# Mutating a nanobody against chemotaxis protein CheW

The target was the chemotaxis protein CheW from Alphaproteobacteria.

Target sequence: MAELLLIVTLGGRRIAIDAAEVESVVEMEGLVPIPRGAPHIAGLTALRSRVLTVIDCHKSLGIAPPETECRDAIVVVRDGHPYALRVEAVEDVVEASADPAPLPARLAGGWRRAGRSMVEAEGRLLLLLDTASLIAGPDLAEAA

Starting nanobody, numbered sequentially along the chain: EVQLVESGGGLVQAGGSLRLSCVASGIDISDDANAWYRQPPGNERDWVATIYGDYINYADSVKGRFTVSRDNAKNTLYLQMNSLEPEDTATYYCWDFLENIWGQGTLVTVSS

Predicted complex (target, then binder):
Amino acid sequence: MAELLLIVTLGGRRIAIDAAEVESVVEMEGLVPIPRGAPHIAGLTALRSRVLTVIDCHKSLGIAPPETECRDAIVVVRDGHPYALRVEAVEDVVEASADPAPLPARLAGGWRRAGRSMVEAEGRLLLLLDTASLIAGPDLAEAA
Amino acid sequence: EVQLVESGGGLVQAGGSLRLSCVASGIDISDDANAWYRQPPGNERDWVATIYGDYINYADSVKGRFTVSRDNAKNTLYLQMNSLEPEDTATYYCWDFLENIWGQGTLVTVSS
Repeated sequence: MAELLLIVTLGGRRIAIDAAEVESVVEMEGLVPIPRGAPHIAGLTALRSRVLTVIDCHKSLGIAPPETECRDAIVVVRDGHPYALRVEAVEDVVEASADPAPLPARLAGGWRRAGRSMVEAEGRLLLLLDTASLIAGPDLAEAA
Repeated sequence: EVQLVESGGGLVQAGGSLRLSCVASGIDISDDANAWYRQPPGNERDWVATIYGDYINYADSVKGRFTVSRDNAKNTLYLQMNSLEPEDTATYYCWDFLENIWGQGTLVTVSS
């Protein structure tokens, strides 16, 4: 049983992403803002001949902005559309070493909304985030 | 106001035992995930043990010698360390998942 996890830093903590969801890891060069977009949609960026929608993961999770600018992003393709999910750091790809466990009952806010389960890799218990939920952002940002 | 305070470290001869405590204040550790880490002198911080409900796991180097446990009524995390070896010399830290905070550490020195 070998599920691969990409380990990234968000909100000053290590979290896991299902590596199967990740197309690539990139360093972002520039950003074109989108007027009147949802708060967690940071804008557009170009990578060679592709336009990617940039997701501000801190705003998607409802957490404080990072102390240092985020230049790393993970590229996720969802429903044929490429997204760049900005993160504080990208560390490594590791194998999950145990079956997933439930989220803590008191996990709150965007972490609970985007959290899928607790997973273990290299002896560390980590929060596995759902990239679809990061892309979608908080429910309170829609249609209101 | 949220803090973790480790205690119980000290000097012990190889083969001996120590019990470390980590008292949490400002948070409730029940239904949380907690862990012990250690940092040997001049080295990186290494994972030692994790407890989360019925889930308990240990680093290979300490399996069978160390036992992590939790007393929710006292809001305290424990690490029972038996059959200590000089390689166990380190500063031991407790960690809380929900708050993502560390204690200040407690030094364990194992003499040969």

All structures and binding changes described here were computational predictions, not experimental observations.

## CDR2 and the nonpolar patch

The first variant put isoleucine in place of the nanobody's Thr50, which packed on the target's Leu125, and glycine in place of Asn57, which hydrogen-bonded to the target's Glu120. Compared with the starting design, which served as the template, it was predicted to impair binding. No reliable pose emerged. Glycine has no side chain to bond with Glu120, but either mutation could have been responsible.

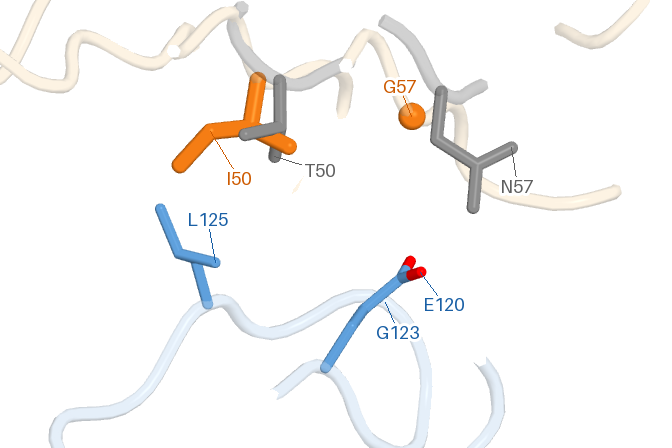
Isoleucine for Thr50 and glycine for Asn57 near the target's Glu120, Gly123 and Leu125, with old side chains gray, new ones orange and target residues blue. Dashes in these pictures mark polar contacts in a single prediction; a bond that most other predictions lack is treated as absent in the text.

Tyrosine in place of Phe97 added a hydroxyl to a CDR3 ring that lay against the target's Pro104, Met118 and Leu127, while its backbone hydrogen-bonded to Arg13. This variant was inferior by the score and could not be placed confidently. The nonpolar patch probably offered the hydroxyl neither room nor a bonding partner.

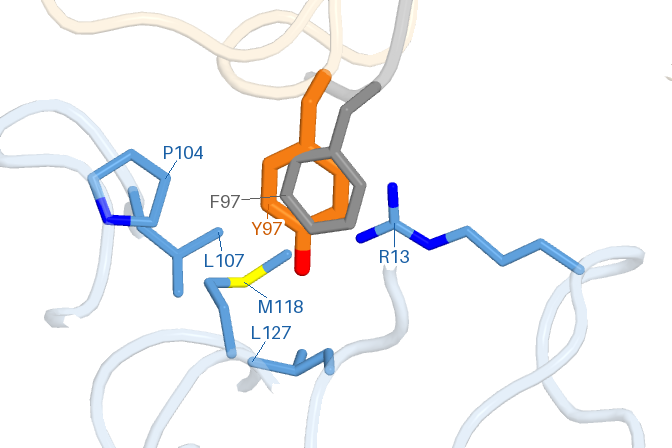
Tyrosine for Phe97, with the target's Arg13, Pro104, Leu107, Met118 and Leu127.

Serine in place of Tyr52 removed a CDR2 ring that packed on the target's Ala101, Pro104, Met118 and Leu125 and hydrogen-bonded to the backbone of Pro102 and Leu103. The mutation was predicted to improve binding, and the variant became the template. Serine only grazed Pro102 and Pro104, but the nanobody's Asp31 now packed on the target's Ala105 and made backbone-to-backbone hydrogen bonds with Ala105 and Arg106. In exchange, the nanobody lost Trp47's bond to Gly123, Tyr55's packing on Leu125 and Leu98's packing on Pro104. The bulky ring may have held CDR1 away from the target's loop, a reminder that a residue rich in contacts can still obstruct a fit.

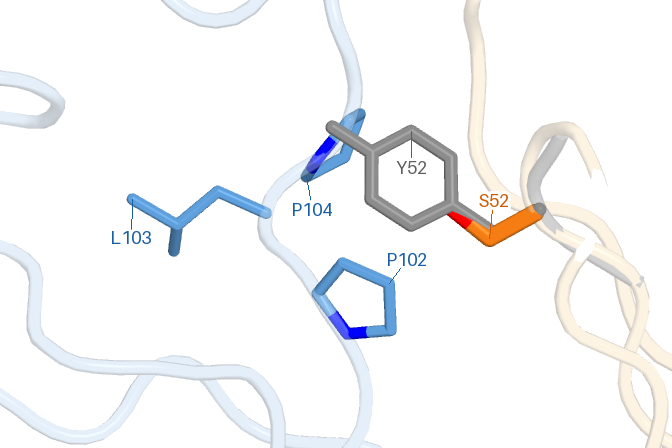
Serine for Tyr52 beside the target's Pro102, Leu103 and Pro104, with the old binder laid onto the new pose.

In this template, the nanobody's Tyr55 rested on the target's Ala101 and Pro102. With asparagine in place of Tyr55, the design was less likely to bind, by the model, and its pose was uncertain. Proline packs well against aromatic faces, and a small amide was probably a poor substitute.

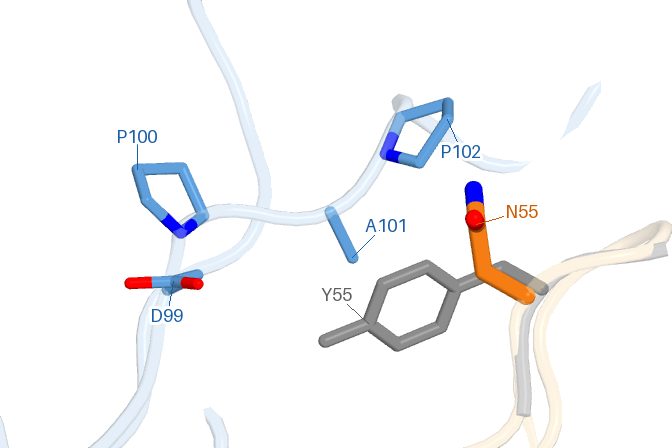
Asparagine for Tyr55, with the target's Asp99, Pro100, Ala101 and Pro102.

## The edges of the interface

The next variant had asparagine in place of Ser30, whose backbone hydrogen-bonded to the target's Arg106, and glycine in place of Asn100, which packed on the target's Arg13. Together they were predicted to diminish binding, and no dependable complex resulted. Glycine may have loosened CDR3 or given up the packing on Arg13, though the contacts could not separate the two mutations.

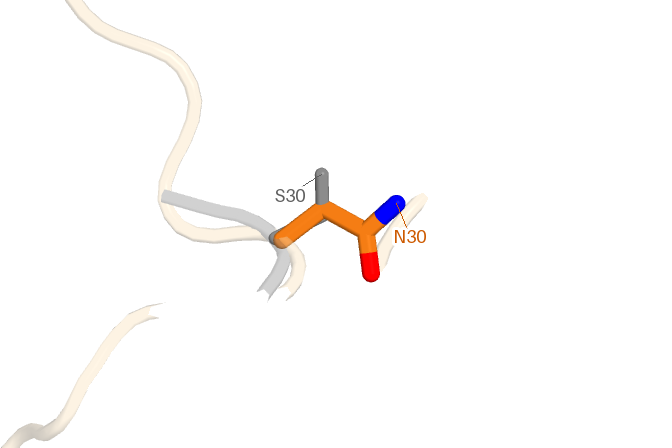
Asparagine for Ser30, with no target residue close enough to be drawn.

Arginine in place of Thr50 was combined with tyrosine in place of Asn57. The threonine still lay on the target's Leu125, while the asparagine now only brushed the target's Ala98. The pair was predicted to be deleterious, and the model settled on no clear pose. A long, charged side chain plausibly suited the leucine poorly, but the tyrosine may also have contributed.

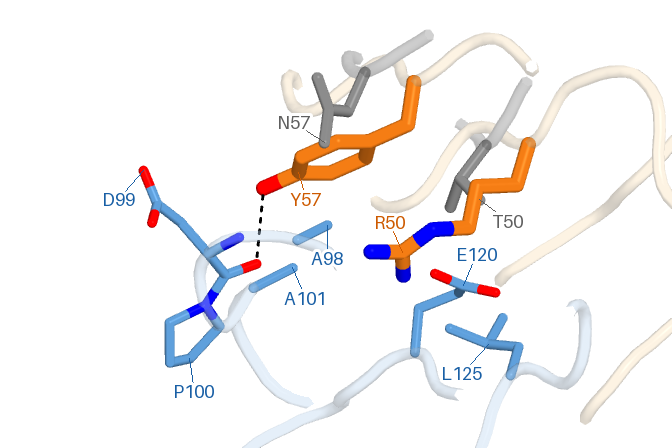
Arginine for Thr50 and tyrosine for Asn57, with the target's Ala98, Asp99, Pro100, Ala101, Glu120 and Leu125.

## CDR3 and its neighboring loops

Three mutations came together: tryptophan in place of Asp31, leucine in place of Trp95 and glutamate in place of Phe97. Asp31 had paired with the target's Ala105 and Arg106, Trp95 had packed on Leu125, and Phe97 had touched Arg13, Pro104, Met118 and Leu127. The variant was far inferior by the score, with no trustworthy pose. Burying a carboxylate among nonpolar residues is costly, which made the glutamate one suspect of the three.

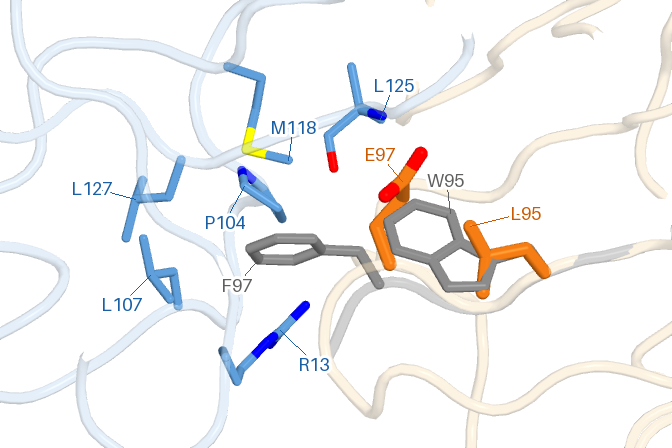
Glutamate for Phe97 and leucine for Trp95, laid onto the template's pose, with the target's Arg13, Pro104, Leu107, Met118, Leu125 and Leu127.

Serine in place of Trp95 and isoleucine in place of Phe97 took away both CDR3 rings, the first from the target's Leu125 and the second from the patch around Met118. This was predicted to impair binding severely, and the pose was unresolved. Isoleucine kept position 97 hydrophobic, so the loss may have reflected its branched shape, the gap left at position 95, or both.

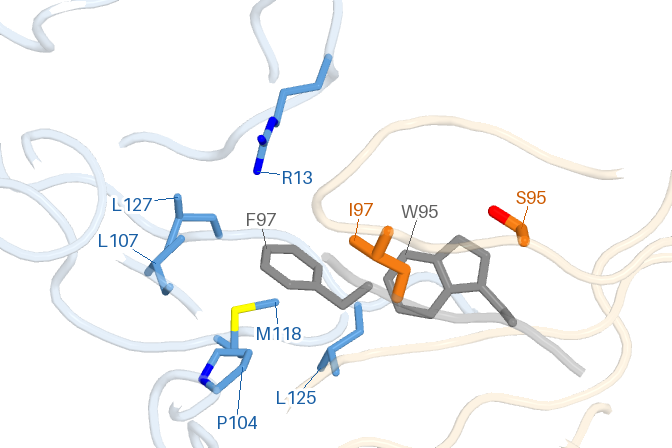
Isoleucine for Phe97 and serine for Trp95, with the target's Arg13, Pro104, Leu107, Met118, Leu125 and Leu127.

Another variant carried arginine in place of Tyr55 and aspartate in place of both Leu98 and Asn100. The old residues packed, respectively, on the target's Ala101 and Pro102, on Arg106 and Leu107, and on Arg13. It was much less likely to bind, by the model, which found no convincing arrangement. Aspartates near target arginines might have formed salt bridges, but any such gain was apparently outweighed, perhaps by lost nonpolar packing.

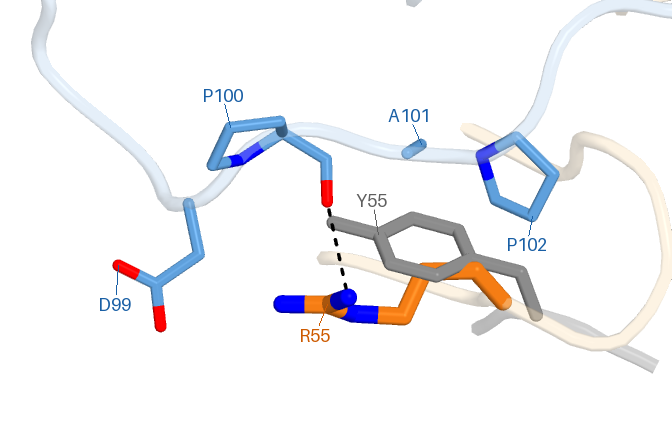
Arginine for Tyr55, with the target's Asp99, Pro100, Ala101 and Pro102.

## CDR1 and the target's proline-rich loop

Glutamate in place of Asp28 lengthened a CDR1 residue whose backbone hydrogen-bonded to the target's Arg106. The mutation was predicted to be neutral, and the template stayed as it was. Glu28 made the same bond, as might be expected when a contact runs through the main chain.

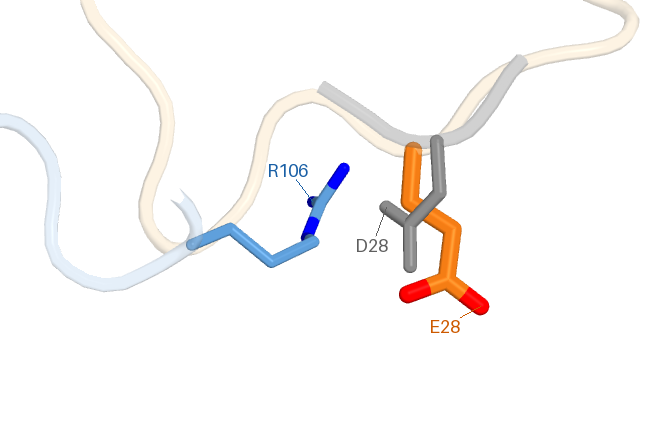
Glutamate for Asp28, with the target's Arg106.

Asparagine in place of Asp32 and glycine in place of Ala33 accompanied tryptophan in place of Phe97. Both CDR1 residues lightly touched the target's Pro104, Ala33 also skimmed Leu125, and Phe97 covered the Met118 patch. The combination was predicted to be strongly deleterious and yielded no credible pose. Tryptophan may have been too large for the patch, although a lost charge and a more flexible CDR1 were also possible causes.

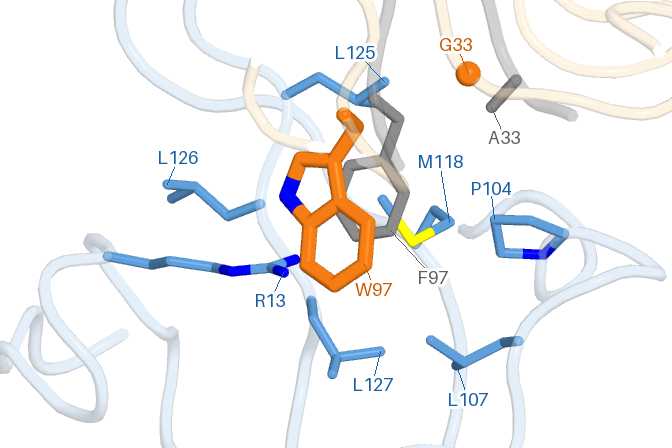
Tryptophan for Phe97 and glycine for Ala33, with the target's Arg13, Pro104, Leu107, Met118, Leu125, Leu126 and Leu127.

Isoleucine in place of Tyr55 set an aliphatic side chain where the ring had met the target's Ala101 and Pro102. It was predicted to diminish binding sharply, leaving the nanobody's placement in doubt. Since polar asparagine and nonpolar isoleucine had each lost out alone, the position seemed to depend more on a flat ring than on hydrophobicity.

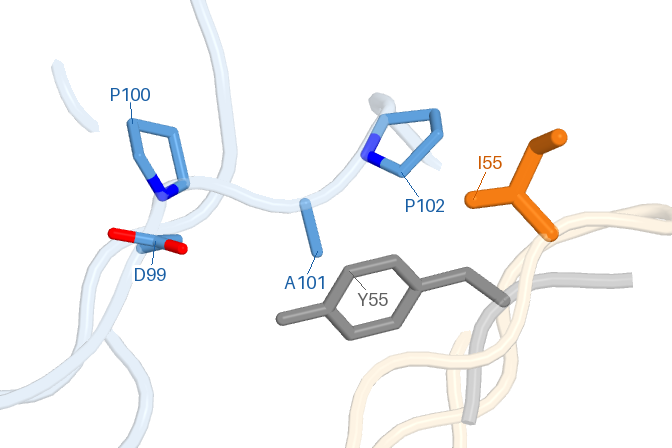
Isoleucine for Tyr55, with the target's Asp99, Pro100, Ala101 and Pro102.

The next variant had tyrosine in place of Asp28, isoleucine in place of Ser52 and histidine in place of Tyr55. Asp28 had bonded through its backbone to the target's Arg106, Ser52 had just reached Pro102 and Pro104, and Tyr55 had lain on Ala101 and Pro102. This design was far superior by the score and became the template. Tyr28 and His55 kept their predecessors' contacts, while Ile52 packed on the target's Pro102, Pro104, Met118 and Leu125. Isoleucine plausibly filled the space serine had left without restoring tyrosine's bulk, though no variant isolated its contribution.

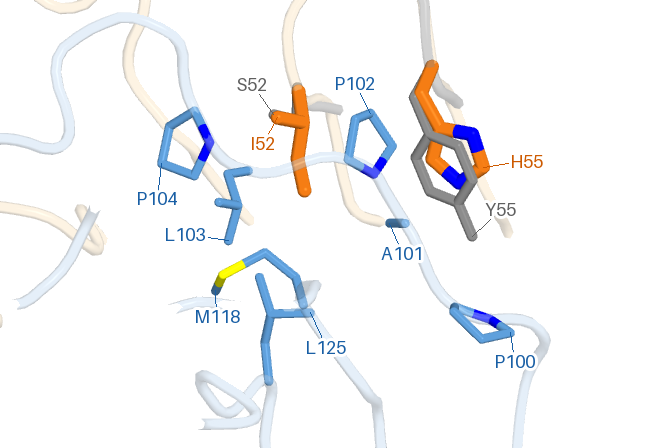
Isoleucine for Ser52 and histidine for Tyr55, with the target's Pro100, Ala101, Pro102, Leu103, Pro104, Met118 and Leu125.

## Around the target's charged residues

Arginine in place of Asn57, which scarcely reached the target's Ala98, was paired with alanine in place of Asn100, which lay against the target's Arg13. The pair was predicted to boost binding, and both mutations entered the template. Arg57 packed on the target's Ala98 and Glu120 and formed a salt bridge with Glu120, although the nanobody's Trp47 no longer packed on that glutamate. Ala100 still touched Arg13. The new charge pair was the likeliest source of the gain, but the alanine could have shared in it.

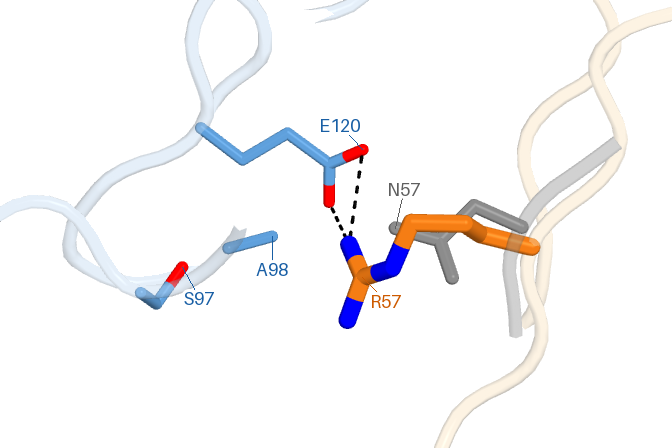
Arginine for Asn57, with the target's Ser97, Ala98 and Glu120.

Glycine in place of Ser30, arginine in place of Asp31 and histidine in place of Arg57 altered two regions at once. Ser30 had bonded to the target's Arg106, Asp31 to Ala105 and Arg106, and Arg57 to Glu120. By the model, this variant was far less likely to bind, and it had no well-defined pose. Histidine, shorter and mostly uncharged, probably could not sustain the salt bridge, and Arg31 may have been repelled by the target's Arg106.

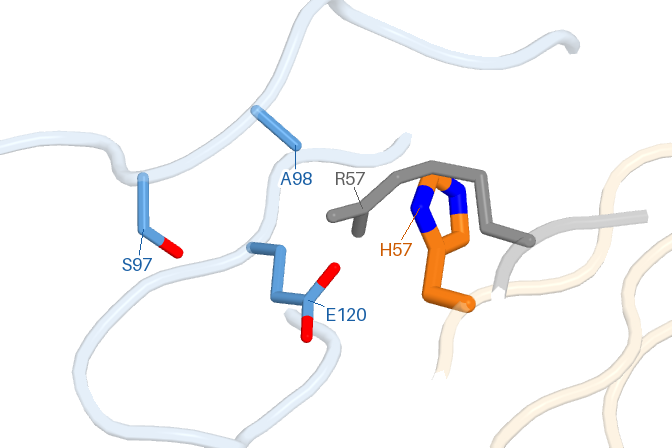
Histidine for Arg57, with the target's Ser97, Ala98 and Glu120.

Serine in place of Asp31 came with leucine in place of Phe97 and methionine in place of Leu98. Asp31 had held the target's Ala105 and Arg106, Phe97 had bonded to Arg13 and packed on Pro104 and Met118, and Leu98 had packed on Arg106 and Leu107. The mutations were predicted to impair binding greatly, and the complex could not be modelled with confidence. Both CDR3 replacements were hydrophobic, so shape may have mattered there, unless the loss of aspartate in CDR1 was responsible.

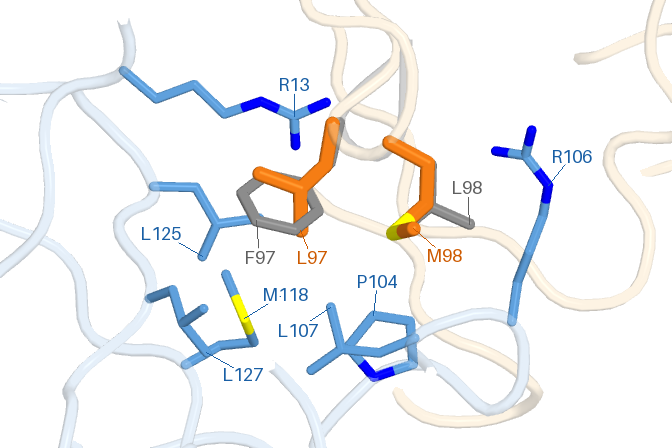
Leucine for Phe97 and methionine for Leu98, with the target's Arg13, Pro104, Arg106, Leu107, Met118, Leu125 and Leu127.

## The whole interface

The best design carried Tyr28, Ile52, His55, Arg57 and Ala100. It was predicted to bind far better than the starting nanobody, with a confidently modelled interface.

Final sequence: EVQLVESGGGLVQAGGSLRLSCVASGIYISDDANAWYRQPPGNERDWVATIIGDHIRYADSVKGRFTVSRDNAKNTLYLQMNSLEPEDTATYYCWDFLEAIWGQGTLVTVSS

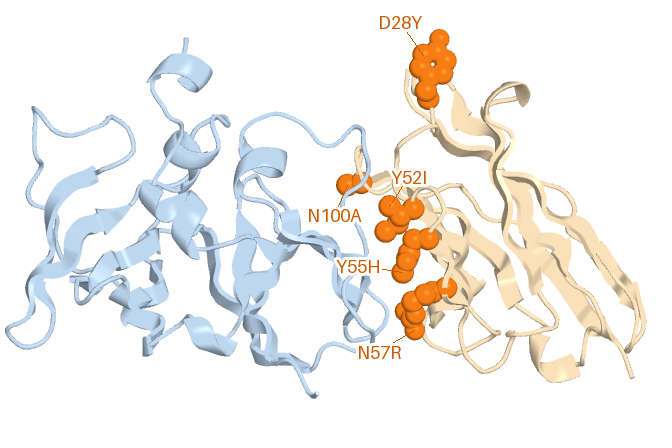
The whole final complex, with the target pale blue, the binder pale orange and side chains that differ from the start as orange spheres.

The predictions favored close nonpolar packing over the target's Pro104, Met118 and Leu125. On the nanobody, that meant a medium-sized hydrophobic residue at 52 and phenylalanine at 97, with Thr50 and Trp95 on Leu125 and Leu98 beside Leu107. Position 55 appeared to need a ring, tyrosine or histidine, against the target's Ala101 and Pro102.

Around this core, the predictions favored arginine at 57 opposite the target's Glu120, and a CDR1 close enough to bond with the target's Ala105 and Arg106 through its backbone. In the final model, the nanobody's Asp32 also formed a salt bridge with Arg106, and framework residues Tyr37 and Trp47 met the target's Gly123. Position 28 accepted varied side chains, and alanine sufficed at 100.

The clearest things to avoid were tyrosine at 52 or 97 and asparagine or isoleucine at 55. Every variant that replaced Asp31, Thr50, Trp95 or Leu98 also ranked lower, but always with other mutations present, so the predictions argued more tentatively for keeping them.